# Shaping a minibinder for a Pre-C2HC domain-containing protein

The target is the Pre-C2HC domain-containing protein from Acanthoscelides obtectus.

Target sequence, possibly a single domain: MPHHTFPLPSERNIHAVIRGVHATLSEIEIKEELQQRGYSPLHIIRLKRGGGVPMPLVVVILPKIEKSQQLFNEHELLGLAIRVEVQKNSRLIG

Starting minibinder: SDYKEIVKFIKENFKNPDIVESLIFILEKYKKKDPKVFEILSKIIKEIAELGDEGALIDVLILVKKYEDGDLTEKELENYLENLKENQ

This is the structural model for those sequences.
Amino acid sequence: MPHHTFPLPSERNIHAVIRGVHATLSEIEIKEELQQRGYSPLHIIRLKRGGGVPMPLVVVILPKIEKSQQLFNEHELLGLAIRVEVQKNSRLIG
Amino acid sequence: SDYKEIVKFIKENFKNPDIVESLIFILEKYKKKDPKVFEILSKIIKEIAELGDEGALIDVLILVKKYEDGDLTEKELENYLENLKENQ
């Protein structure tokens, strides 16, 4: 079966930044809550700064499907007020 | 590449302070722990700057996550860099 070596632009994932996610919440807790809401997060990455200090924001990678667009309407996660921002995808594979 | 040089480059070319701080932390870590990975990541970041697409820095975060989780090898990081150069 022929497969594309690189994803076409229309096949790129959605990259979102969720702000307001307190550093004590684990990536696993965040993933499980998003899954319970019907999302299919491919990756969740807690951003860290100098000294390995966790920041109150995470990057979430979602498949490019209709349900994923609903993430941008979420205002609360695990009892926290959040803000969800889209990050434009690059030409890079991912 | 020298750590101080790449840090200066990042601060001069990218504006998102949260992403910039996270990339600097990653580079600091790998400069100490794995200079080859540090070099590859530095080159990827420079290629992204040449494209002018700051949003593409998220791809660096994904690559590092996969590498640290054991889902991506150093050779695959090198291949990613080479593919980036070819498929701009």

Every structure and every effect on binding described here is a computational prediction, not a measurement.

## Around the edges of the interface

The first step pairs E21F with L51E. Binder Glu21 rests against target Arg49, while binder Leu51 grazes target Arg91. Computed against the starting design, the pair is negative for binding. The variant has no reliable placement on the target, so contacts cannot explain the loss, and neither replacement can be singled out. The starting design remains the parent, the best so far, on which the next step builds.

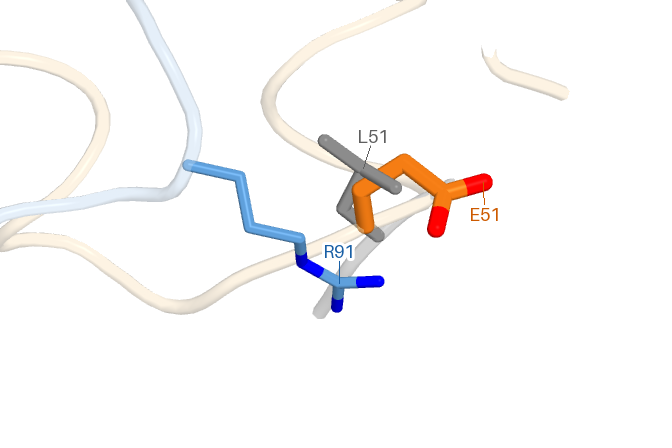
L51E beside target Arg91, with the variant laid onto the parent's pose, the old side chain gray, the new one orange and the target's residues blue. Each close-up shows one of several predicted models, with close polar atoms joined by dashes; the description keeps to bonds found in a majority of the models.

Y80W replaces binder Tyr80, which lies in helix 5 against target Leu92. The predicted effect on binding is neutral, and the parent stays. The binder shifts, and the tryptophan only brushes target Pro7, suggesting that the larger ring finds little extra surface to cover.

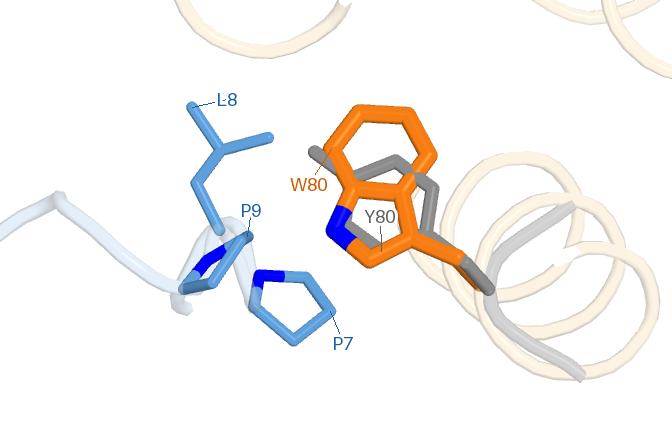
Y80W near target Pro7, Leu8 and Pro9, with the old binder laid onto the new pose.

A56V enlarges a helix 4 alanine that just reaches target Ser90. It is modelled as binding-neutral and is not kept. The valine finds no lasting partner. The pose shifts, with binder Asp18 leaving target Arg19, Met55 and Leu57 for Arg49, and binder Ser22 gaining contact with target Arg49 and Gly50. These changes may roughly cancel.

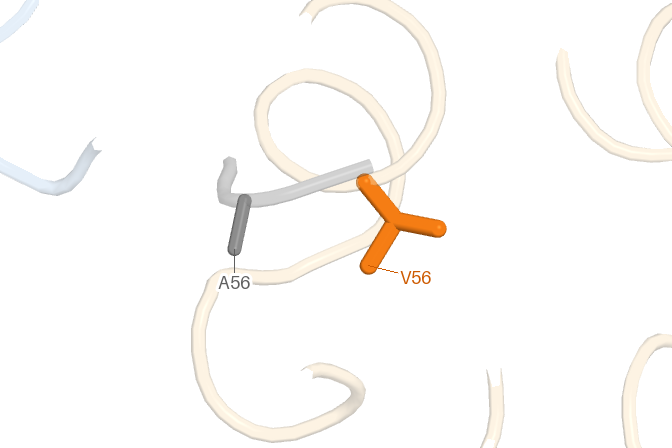
A56V, with the old binder laid onto the new pose and no target residue close enough to draw.

## Helix 2 and the helices across from it

F25Y adds a hydroxyl to binder Phe25, whose ring lies across target Lys48, Arg49, Gly50 and Gly52. The prediction for F25Y is affinity-enhancing, and this design becomes the parent. Tyrosine touches the same residues, so the contacts alone do not explain the gain. Glycines leave backbone exposed, and a flat ring with a polar tip may suit that surface.

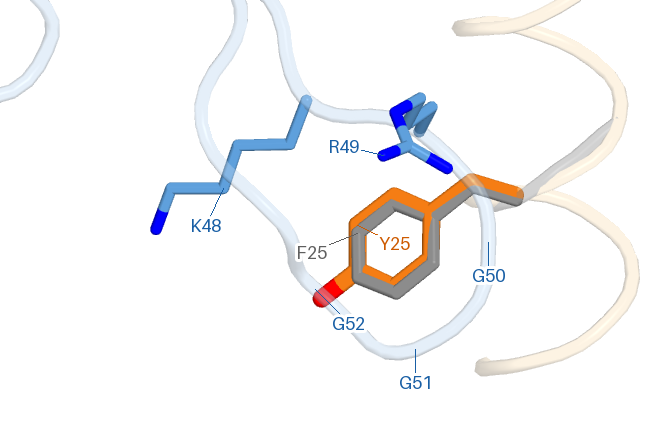
F25Y against target Lys48, Arg49, Gly50, Gly51 and Gly52.

Y25K trades the new ring on that same patch for a flexible, positively charged chain. Computed against the parent, it is strongly negative for binding. No dependable pose emerges. Losing the ring is a likely cause, perhaps made worse by placing a positive charge near target Lys48 and Arg49.

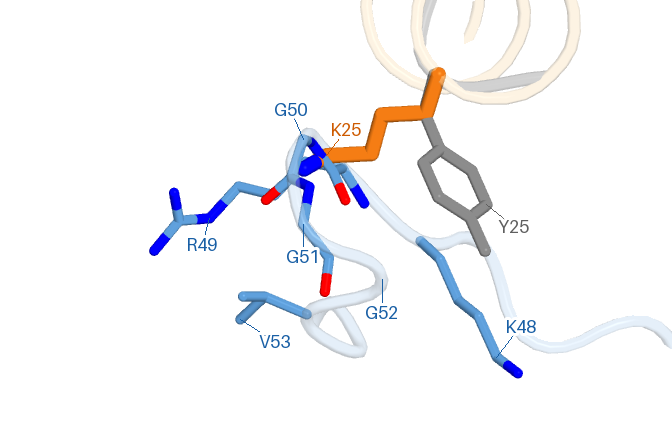
Y25K laid onto the parent's pose, beside target Lys48 through Val53.

Y80E puts an acid at binder Tyr80, which has no consistent target contact in this parent. The computed call on binding is unfavorable. Glutamate finds no partner either. Elsewhere, binder Ile62 gains target Ile45, but binder Leu51 and Leu61 lose target Arg91 and Leu47, respectively, so the effect may be indirect.

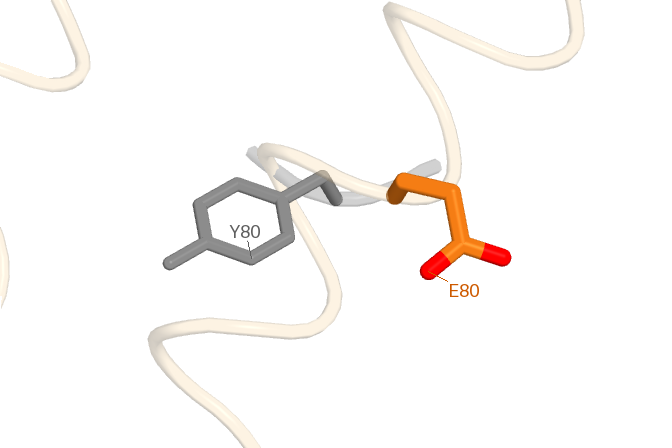
Y80E, with the old binder laid onto the new pose and no target residue within drawing range.

Y25V puts a short, branched side chain in place of the ring covering target Lys48, Arg49, Gly50 and Gly52. It is a predicted loss for binding. Valine reaches only Arg49, and the shifted binder gains some contacts while losing packing at target Ile45, Leu47 and Arg91. Valine is probably too small to span the patch.

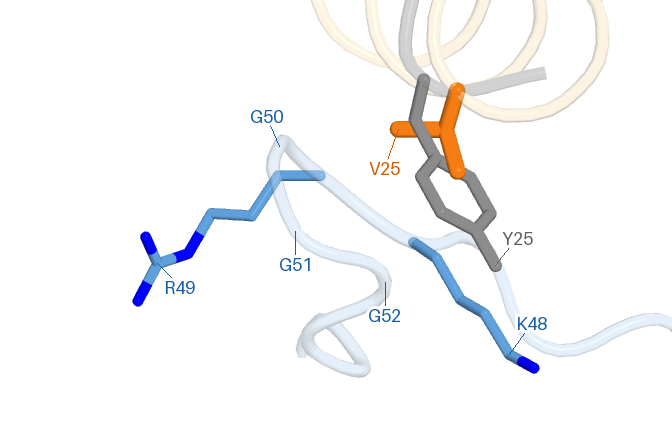
Y25V beside target Lys48 through Gly52.

Y25M replaces the same ring, on the same glycine-rich stretch, with a long nonpolar chain. The prediction marks it as sharply affinity-reducing, and the binder cannot be placed with confidence. With lysine, valine and methionine all falling short, the position seems to need a flat aromatic face more than length or hydrophobicity alone.

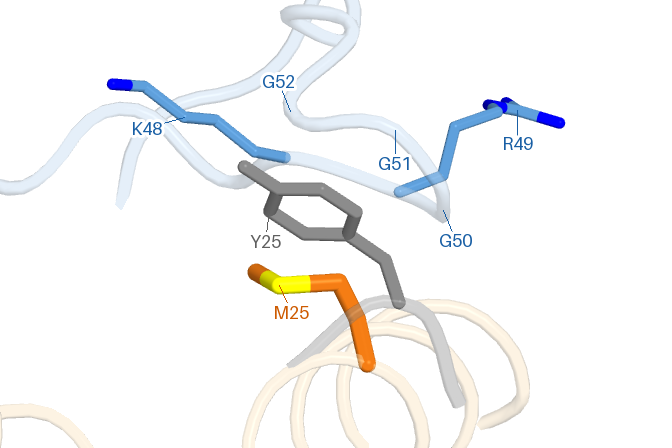
Y25M beside target Lys48 through Gly52.

E21K reverses the charge of binder Glu21, which leans on target Arg49. Compared with the parent, it computes as negative for binding. The lysine merely skims target Lys48 and Arg49, and binder Leu51 loses target Arg91. An acid probably suits this basic neighborhood, even without a modelled salt bridge.

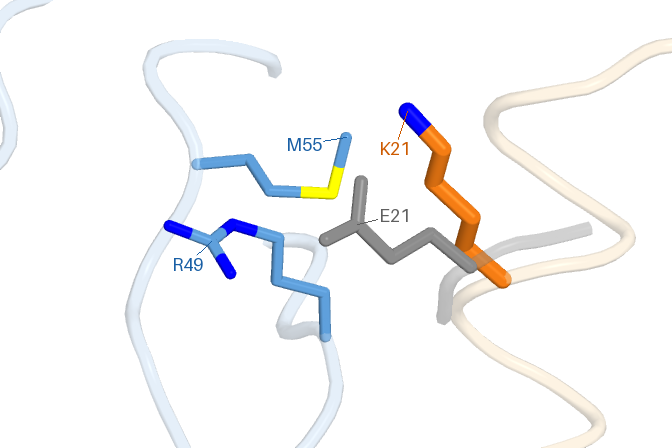
E21K near target Arg49 and Met55.

The next step combines E21F with D59S. In the parent, Glu21 sits against target Arg49 and Asp59 lightly touches target His15. The pair's predicted effect on binding is unfavorable. Binder Ser59 meets target Leu92 and hydrogen-bonds to the backbone of target Ile93, but binder Phe21 hardly reaches target Lys48 and Arg49. This fits a preference for Glu21, although D59S may share the cost.

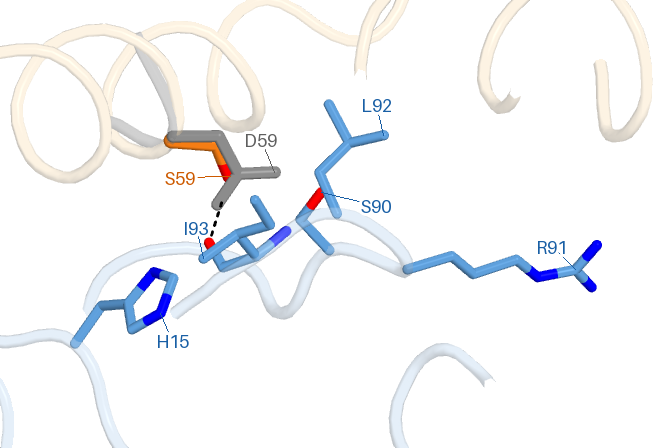
D59S among target His15, Ser90, Arg91, Leu92 and Ile93.

## Helix 4 and the target's strands and tail

G55P and A56L arrive together in helix 4. Binder Gly55 grazes target Lys88 and Asn89, while binder Ala56 now has no stable contact. The pair is a predicted gain for binding, and both replacements carry forward.

In the shifted pose, binder Pro55 makes a backbone hydrogen bond to target Gln87, and binder Leu56 lies against target Ser90 and Arg91. Binder Asp59 also engages target Gln87 and Ser90, though the salt bridge from binder Lys65 to target Glu27 is lost. Proline may stiffen the backbone while leucine supplies packing, but their contributions cannot be separated.

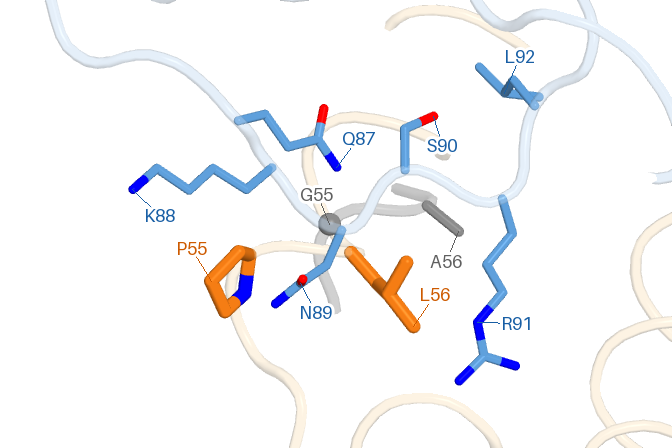
G55P and A56L alongside target Gln87 through Leu92.

L61I moves a side-chain branch in binder Leu61, which contacts target Leu47. The prediction is strongly affinity-enhancing, making this the new parent. Isoleucine keeps the same partner, and binder Asp18 loses target Met55, neither of which explains so large a gain. Branching closer to the backbone may give a snugger hydrophobic fit.

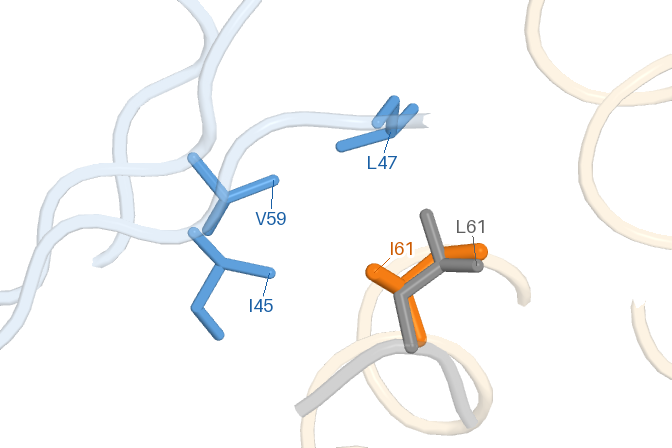
L61I facing target Ile45, Leu47 and Val59.

I61V and N87D come next, shortening the binder isoleucine on target Leu47 and charging a binder asparagine that just reaches target Arg91. Computed against the parent, they are negative for binding. Valine still touches Leu47, and aspartate forms a salt bridge with Arg91. However, binder Asp59 loses its hydrogen bond to target Gln87, and binder Leu84 loses Arg91. Thinner packing or a rearranged target tail could outweigh the new bridge.

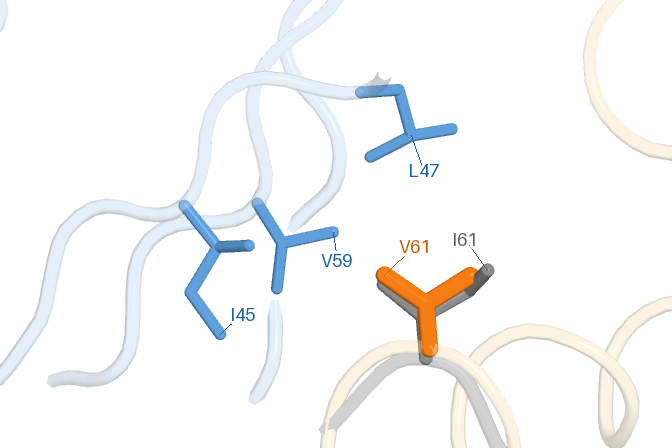
I61V facing target Ile45, Leu47 and Val59.

## The flanks near target Arg19 and Arg91

S22H enlarges binder Ser22, which touches target Leu47 and hydrogen-bonds to the backbone of target Lys48. The computed call on binding is neutral, so serine stays. Histidine preserves both interactions, with some packing exchanged elsewhere, suggesting that either polar side chain can do this job.

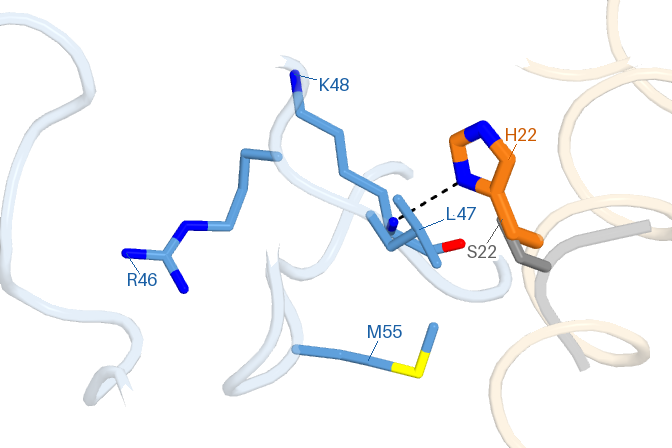
S22H near target Arg46, Leu47, Lys48 and Met55.

N16G removes the side chain of binder Asn16, a loop residue hydrogen-bonded to target Arg19. It is predicted to be binding-neutral, and the parent is unchanged. Glycine makes no lasting contact, so the bond appears dispensable, perhaps because binder Asp18 already pairs with that arginine.

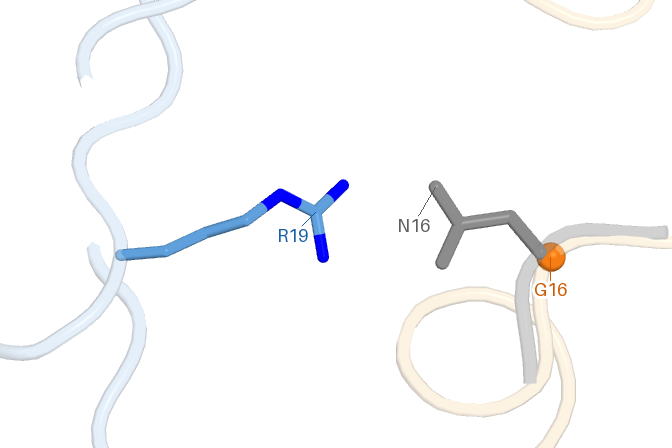
N16G beside target Arg19.

L56F puts a ring where binder Leu56 meets target Ser90 and Arg91. The modelled result is strongly affinity-reducing. Phenylalanine keeps those partners and adds target Asn89, but binder Asp59 loses its bond to target Gln87 and binder Leu84 leaves Arg91. The rigid ring may disturb how its neighbors hold the target's tail.

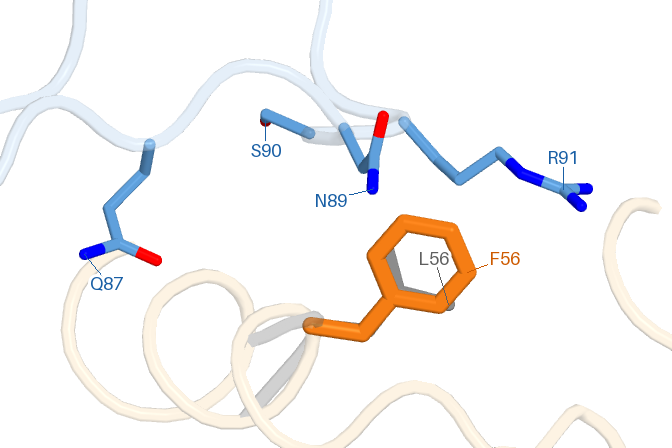
L56F among target Gln87, Asn89, Ser90 and Arg91.

N16I swaps the binder asparagine bonded to target Arg19 for a nonpolar side chain. Against the parent, it computes as flat for binding and is not adopted. Isoleucine only brushes the arginine, again suggesting that this hydrogen bond contributes little.

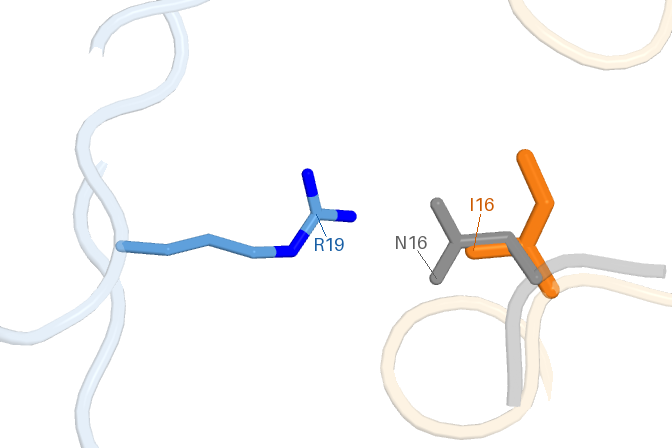
N16I beside target Arg19.

N87Y enlarges binder Asn87, which makes glancing contact with target Arg91. The predicted effect on binding is highly unfavorable. Tyrosine settles against Arg91, but the pose shifts: binder Leu56 loses target Ser90 and Arg91, and binder Ile58 loses target Val17. The ring may compete with helix 4 for the target's tail.

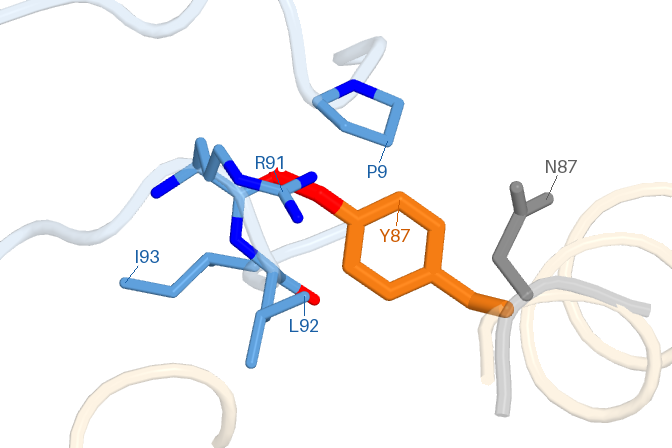
N87Y near target Pro9, Arg91, Leu92 and Ile93, with the old binder laid onto the new pose.

## The whole interface

The best design carries F25Y, G55P, A56L and L61I. It is predicted to bind far better than the start, with a confidently modelled interface.

Final sequence: SDYKEIVKFIKENFKNPDIVESLIYILEKYKKKDPKVFEILSKIIKEIAELGDEPLLIDVIILVKKYEDGDLTEKELENYLENLKENQ

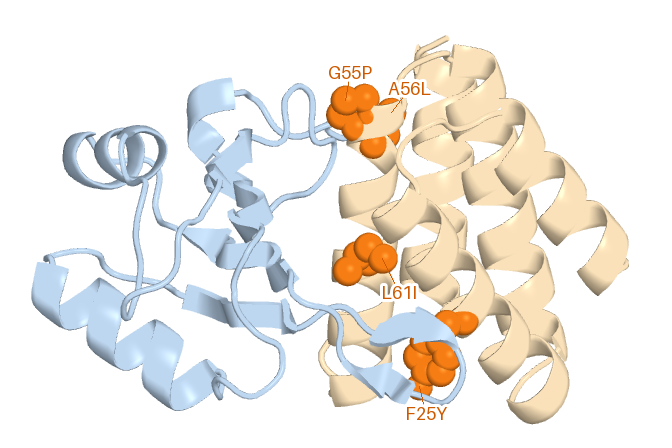
The final complex, with the target pale blue, the binder pale orange and side chains that differ from the start shown as orange spheres.

On binder helix 2, the predictions favor an aromatic ring at position 25, preferably tyrosine, over the target's glycine-rich stretch, and glutamate at 21 beside target Arg49. Binder Asp18 pairs with target Arg19, while position 22 accepts serine or histidine and loop position 16 tolerates change.

On helix 4, they favor isoleucine at 61 against target Leu47, flanked by nonpolar Ile58 and Ile62 on the target's strands. The binder's Pro55 and Leu56 pair joins Asp59 in holding the target's tail from Gln87 to Leu92, supported by binder Leu63, Tyr80 and Leu84.

The predictions disfavor nonaromatic residues at binder position 25, lysine at 21, glutamate at 80, and bulky rings at 56 or 87. Near the target's tail, they favor preserving the existing network over adding a contact at its expense.